# An antibody Fv on a host attachment protein

The starting design is an antibody Fv whose heavy (VH) and light (VL) chains both rest against a host attachment protein from a Hyphomicrobiaceae bacterium, possibly just one domain of it. Every structure here, and every change in binding, comes from computation rather than measurement.

Target sequence: MKLGANMWIAVLDGAKGLVLVNEGTALEPRLVVRQSFSQDNPPTREQGSDRPGRMNDAVGRHKSSMEAPDLHQRAEDEFVSGIVGELEGAAAKGAFDKIVLVAPPVALGTIRKEIGRALQDKIVKEIAADYVKLPVSEIGKAVERALEG

Starting design: VH: EVQLQESGPSLVKPSQTLSLTCSVTGDSDTQYWWSWIRKFPGNKLEYMGYIAPSGSTYYHPSLKSRISITRDTSKNQYYLQLNSVTTEDTATYYCARDFGHYWGQGTSVTVSS VL: DIVLTQSPATLSVTPGDSVSLSCRASQSVDDDLHWYQQKSHESPRLLIKYVSTLLSGIPSRFSGSGSGTDFTLSINSVETEDFGMYFCQQTYSKALTFGGGTKLEIK

The two are predicted to dock like this:
Amino acid sequence: MKLGANMWIAVLDGAKGLVLVNEGTALEPRLVVRQSFSQDNPPTREQGSDRPGRMNDAVGRHKSSMEAPDLHQRAEDEFVSGIVGELEGAAAKGAFDKIVLVAPPVALGTIRKEIGRALQDKIVKEIAADYVKLPVSEIGKAVERALEG
Amino acid sequence: EVQLQESGPSLVKPSQTLSLTCSVTGDSDTQYWWSWIRKFPGNKLEYMGYIAPSGSTYYHPSLKSRISITRDTSKNQYYLQLNSVTTEDTATYYCARDFGHYWGQGTSVTVSS
Amino acid sequence: DIVLTQSPATLSVTPGDSVSLSCRASQSVDDDLHWYQQKSHESPRLLIKYVSTLLSGIPSRFSGSGSGTDFTLSINSVETEDFGMYFCQQTYSKALTFGGGTKLEIK
């Protein structure tokens, strides 16, 4: 299949996300950034200062060694889940009929746990890669190749 | 749940500008594409153009010099302007979400002196 | 422009008949081909998107098939509410086009 009119491409990792839309057609594509997401995912020491008392409720109240990796992964998981929630809402409203997901394997795993029926039914391809930092034109070429192959 | 309603004059004189409004209720965000489509006597449909979520527009080449599609997102309204009309522009005009997922009721426009 | 040629122009049938409506594109439109129904005094509505995907609420007696340049809308056991106009549309090219339509009428 080709990159058709109003096909969406969601490109994300644990810190940044990008939603591209083809505002042209399959014959004359025109990828436009519809929405971008970012999350400041600071070093664990800065992050831990906000929640030292609340982490004491859990087993392993020693926030310096055990909680730091959990806080980073939780922030990344929540970021990915937030994007999935927005995509699910857009899918349910009929904002698009076809979407390509591009994300690293860990993020794809999180997406699959969060995904609802409306979004699931519209996914035409998943690409296990981190393309967030590529230029839009290079993302488009990579997606076109994946859709053809 | 999305409802579209076209409004504007039902009679326009040749050489004038036809101006129509599409009012959208039930969903007021800008994530959709909005199209204008007309149906001529004899049941021929013509796709006129769209405005994309980014605000970019596309116009069918046969109309490119005469057509303008704009929006006011604060009012959830979409506008068609067609310049220098002739009797050939007599048609029922529809606005539609996307390329035809939902259609307005249509408004009949006659171009006559 | 990509020309969509629909045939027949008029199809007269008795309720209960099964019918096929043809749409032929002047060049490949891949799977970017959609079908609309317009009944008397109503606006068009989308029946089938991307050749074969039925919209929610469309009866299963409707189906679509084809690829590239040749497409078919099929109605198994036509019902009285099915009479009206049927149009195909391509979204493959920026100059979007509709077919000329097929009128489905009672014999």

Numbering runs sequentially along each chain. Binder residues are marked VH or VL, and unmarked residues belong to the target.

CDR-H1 reaches target K93 to A95, with VH W33 lying against N6, N22 and E23. CDR-H2 gathers around E23, while CDR-L3 follows the target loop from T25 to E28. Other VL side chains meet the charged pair D97 and K98.

## The heavy and light loops together

What happens when VH A52T, VH P53V, VL Y50L and VL Y92L are made together? Predicted binding is much weaker. Originally the two VH residues sit by E23, VL Y50 lies against D97 and K98, and VL Y92 covers K2, A26 and L27 while its backbone hydrogen-bonds to the target loop. Leucine offers less flat surface than tyrosine, which may matter, but the mutant has no reliable pose and no replacement can be singled out.

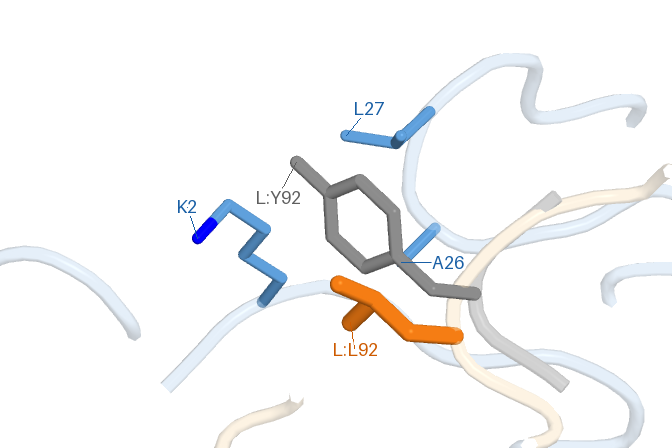
VL Y92L beside target K2, A26 and L27, with the old side chain gray, the new one orange and target residues blue. The close-ups each come from a single predicted structure, whose polar contacts are dashed; a bond that most other predictions lack is treated as absent in the text.

How does the starting design take VH D27E, VH S56R, VL Y50V and VL K94R? Computed binding goes down sharply. VH D27 only grazes K93, and VL K94 rests on T25 and E28; both replacements keep their charge. However, VH S56R puts a positive charge where serine hydrogen-bonds to the positive R30, and VL Y50V removes the ring over D97 and K98. Either could hurt, though the model cannot place this mutant with confidence.

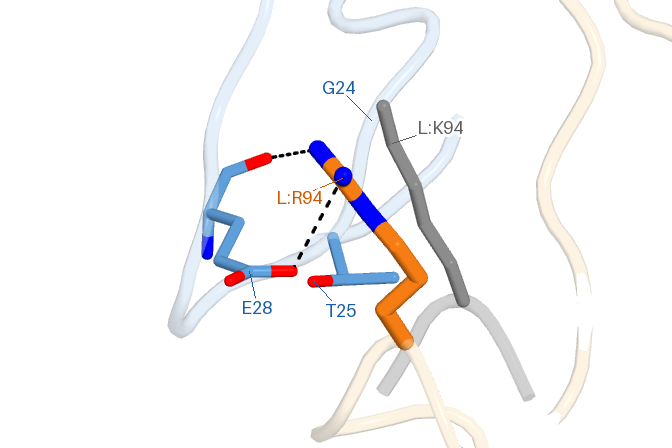
VL K94R with target G24, T25 and E28.

What about VH Y50G with VL D31L, VL Y50L and VL K94S? This set is predicted to be strongly deleterious. It removes the VH Y50 hydrogen bond to the E23 backbone, the VL D31 salt bridge to K98, the VL Y50 ring and the long VL K94 side chain. The losses may add up, but the resulting pose is too uncertain to tell.

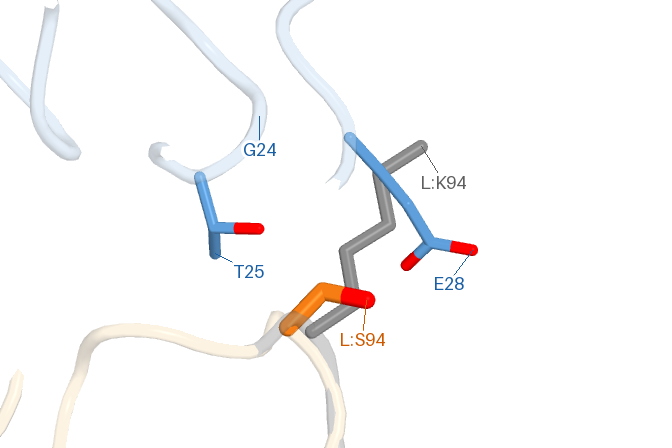
VL K94S, overlaid on the earlier design's pose, with target G24, T25 and E28.

Where do VH Q31S, VH S54A, VH F99V and VL D30E lead? The mutant underperforms badly in silico. In the starting design, VH Q31 leans on R34, VH S54 hydrogen-bonds to E23, VH F99 touches A5, and VL D30 bonds to the K2 backbone. Alanine lacks the hydroxyl that suits a carboxylate such as E23. That is only one possible cause, since no dependable binding mode emerges.

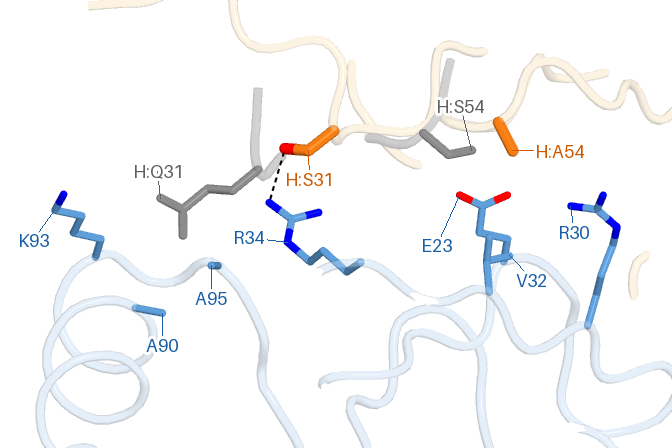
VH Q31S and VH S54A amid target E23, R30, R34, K93 and A95.

## CDR-H1 and CDR-L3

What does VH Y32R do alone? It is predicted to strengthen binding. The tyrosine rests on K93 and A95 and hydrogen-bonds to the K93 backbone. Arginine gives up that packing but bonds to the backbone of both K93 and G94, as its guanidinium group is well suited to do. VH Y58 also settles against E23. Which change supplies the gain is unclear, but this mutant becomes the best design so far, and VH R32 is carried forward.

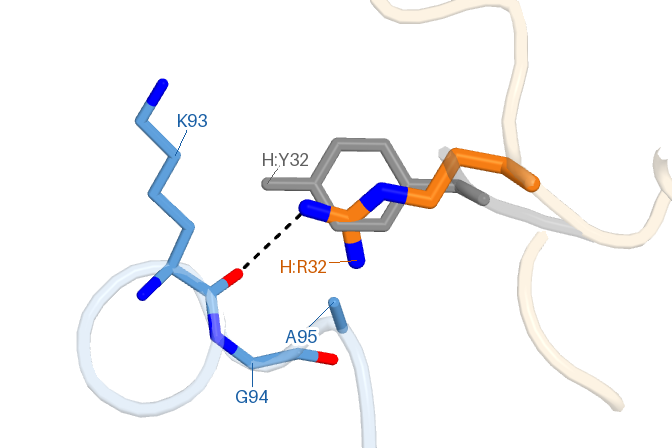
VH Y32R next to target K93, G94 and A95.

On that new background, how does VL S93D fare? Predicted binding is weaker. Aspartate lies against L27 as serine does. VL K94 gains a salt bridge to E28 but loses its backbone hydrogen bond there, while at K2, VL Y92 gains packing and VL D30 loses its bond. A negative charge may sit poorly beside a leucine and near the acidic E28, so VL S93 stays.

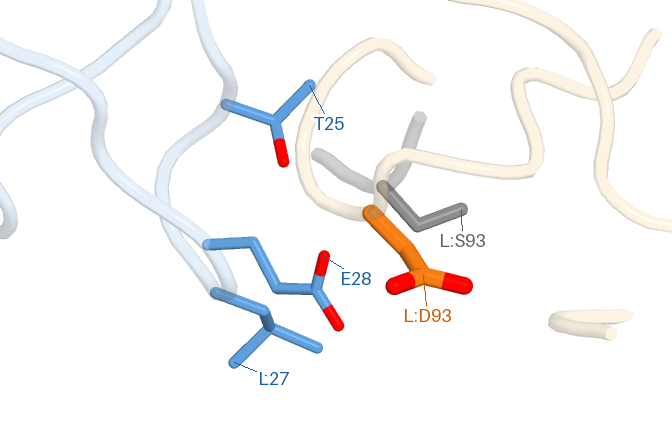
VL S93D with target T25, L27 and E28.

And if VL S93D comes with VL D32V, VL K49T and VL L96S? Computed binding falls a long way. VL D32 only brushes G4 and A26, and VL L96 brushes T25, but the framework residue VL K49 forms a salt bridge to D97 that threonine cannot make. Losing it may compound the cost of the aspartate beside L27, although there is no trustworthy pose to check.

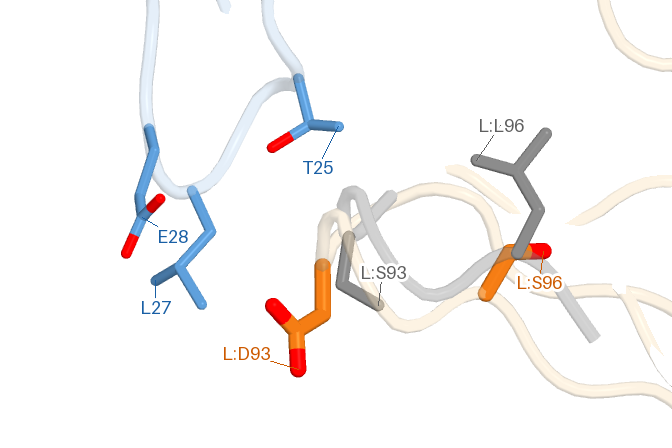
VL S93D and VL L96S near target T25, L27 and E28.

What comes of VH Y58F, VL D30E, VL S93A and VL K94L? Together they are predicted to be neutral. VH F58 lets go of E23 and G24, VL E30 touches K2 without the former hydrogen bond, and VH S56 loses its bond to R30. Meanwhile VL A93 still meets L27, and VL L94 lies against G24, T25 and E28, keeping the backbone hydrogen bonds to the latter two. Those bonds need no lysine, and the added packing may offset the losses. None of these replacements is kept.

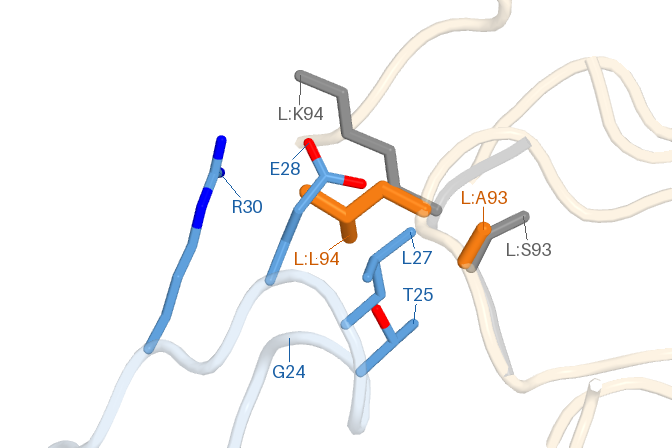
VL K94L and VL S93A along target G24, T25, L27 and E28.

What is the effect of VL L96Y? It is predicted to weaken binding greatly. Tyrosine presses on T25, which leucine hardly reaches. Yet VL Y92 loses its backbone bond to T25, VL S93 leaves L27, and VH Y58 leaves E23. The larger ring probably crowds the site and displaces its neighbours, so a closer contact at one position can cost the wider interface.

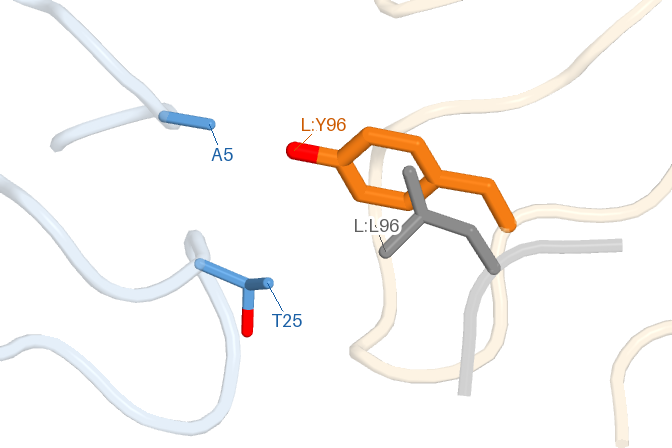
VL L96Y beside target A5 and T25.

## Around target R30, A95 and K98

How does binding respond to VH S56Q? Computed binding stays about level. Glutamine rests against R30 in place of the serine's hydrogen bond, and VL D30 picks up packing on K2. That bond appears replaceable, but with no gain, the serine remains.

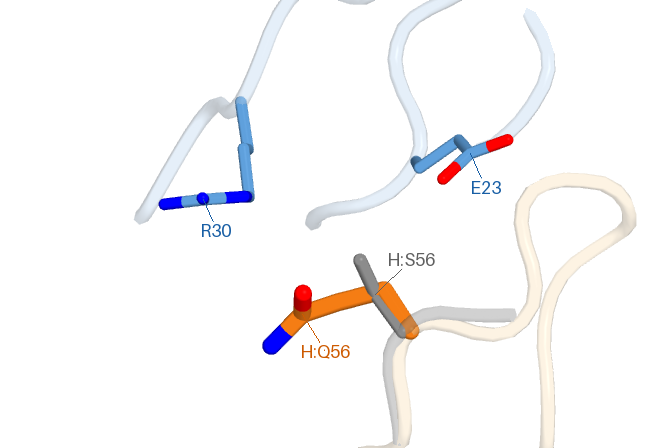
VH S56Q with target E23 and R30.

What about VL Y50F? In silico it performs much like the best design so far. Phenylalanine covers D97 and K98 just as tyrosine does, suggesting that the hydroxyl adds little. Tyrosine is retained.

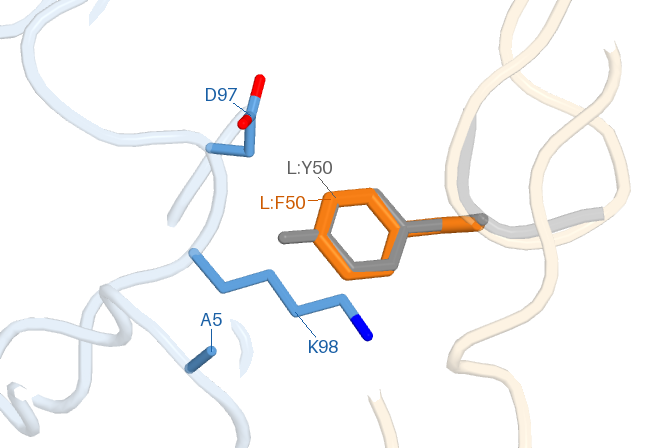
VL Y50F with target A5, D97 and K98.

What if the arginine in CDR-H1 is exchanged, through VH R32F? Predicted binding is essentially unchanged. The backbone bonds to K93 and G94 give way to packing on A95, and VL D30 gains contact with K2. So those bonds are not indispensable, and the contacts do not explain why phenylalanine matches arginine when tyrosine falls short of it. Arginine stays.

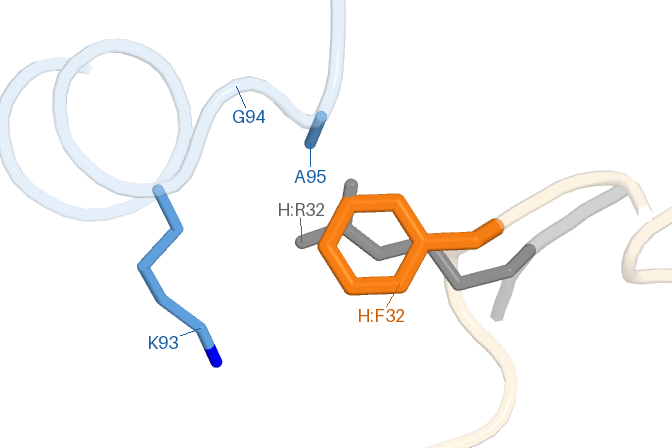
VH R32F next to target K93, G94 and A95.

How does VL D31Q turn out? It too is predicted to be neutral, and is not adopted. The salt bridge to K98 disappears, glutamine only skims M1 and K98, and VL D30 again gains packing on K2. The bridge may be worth little because water competes well for charged groups.

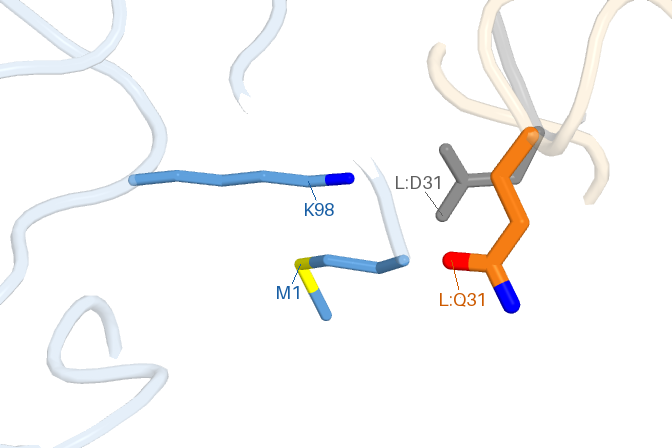
VL D31Q near target M1 and K98.

## The heavy-chain loops and CDR-L3

What follows from VH Y50L, VH A52Y, VH S56G and VL Y92K? The mutant underperforms the best design so far by a wide margin in silico. The VH replacements remove side chains that bond to E23 and R30 and put a bulky ring where alanine fits against E23. VL Y92K swaps the ring over A26 and L27 for a charged chain. Crowding and lost packing are both plausible, but the model finds no convincing pose.

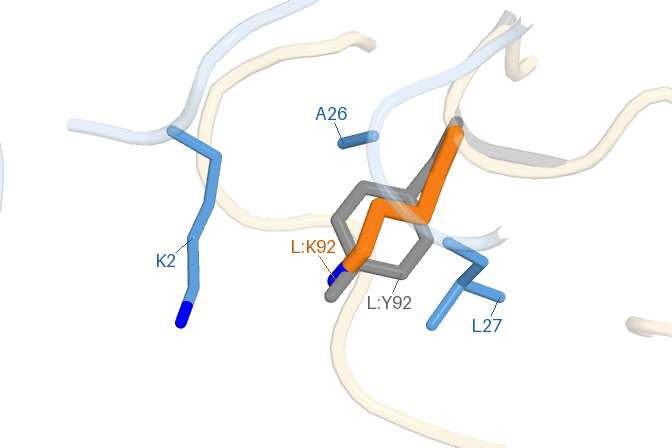
VL Y92K with target K2, A26 and L27.

And what of VH Q31I, VH A52V, VH F99L and VH G100S? Computed binding goes up, and all are kept. VH I31 trades the glutamine's hydrogen bond to R34 for packing across both R34 and A95, and VH V52 stays against E23. VH L99 barely reaches A5, much like the phenylalanine, and VH S100, like the glycine, makes no lasting target contact. VH D29 gains a salt bridge to K93, while VH W33 leaves N22 and both VH Y50 and VH Y58 lose their E23 contacts. Modest nonpolar side chains may suit the carbon-rich stems of R34 and E23, but credit belongs to the set.

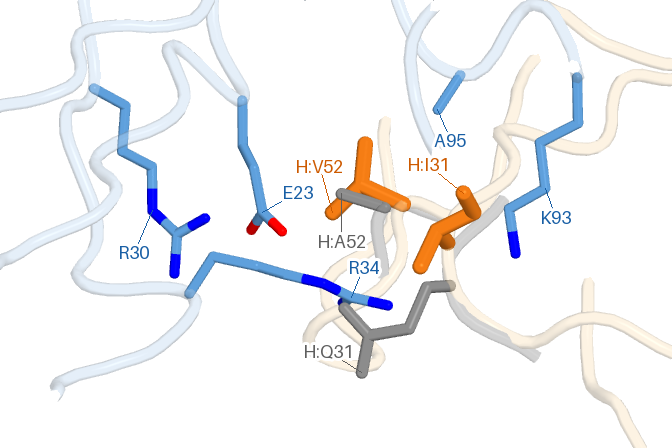
VH Q31I and VH A52V among target E23, R30, R34, K93 and A95.

## What this target wants

This last mutant is the best design overall, with a confidently modelled interface and predicted binding far stronger than at the start. It carries VH Q31I, Y32R, A52V, F99L and G100S, with VL unchanged.

Final design: VH: EVQLQESGPSLVKPSQTLSLTCSVTGDSDTIRWWSWIRKFPGNKLEYMGYIVPSGSTYYHPSLKSRISITRDTSKNQYYLQLNSVTTEDTATYYCARDLSHYWGQGTSVTVSS VL: DIVLTQSPATLSVTPGDSVSLSCRASQSVDDDLHWYQQKSHESPRLLIKYVSTLLSGIPSRFSGSGSGTDFTLSINSVETEDFGMYFCQQTYSKALTFGGGTKLEIK

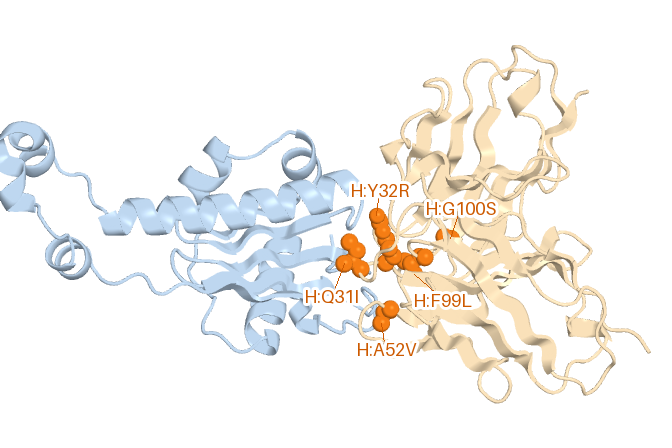
The final complex, with the target pale blue, the binder pale orange and side chains that differ from the start as orange spheres.

On the heavy chain, the predictions favor arginine or phenylalanine over tyrosine at VH 32, facing K93 to A95. As part of a set, they favor isoleucine at VH 31 against R34 and A95, and valine at VH 52 against E23. The modelled interface also rests on acidic VH D29 at K93, aromatic VH W33 at N6 and E23, and the VH S54 hydroxyl at E23, though none is tested alone.

On the light chain, they favor preserving the backbone bonds from VL 92 and VL 94 to the T25 to E28 loop, with a small uncharged residue at VL 93. A ring at VL 50 and lysine at VL 49 complement D97 and K98. These two and VL Y92 are worth keeping, although the evidence against removing them comes only from combined replacements. VH 56 and VL 31 each tolerate glutamine.

The predictions argue against aspartate at VL 93 and, most strongly, tyrosine at VL 96. They also counsel caution in stripping away several contacting side chains at once, especially the aromatic ones on VL.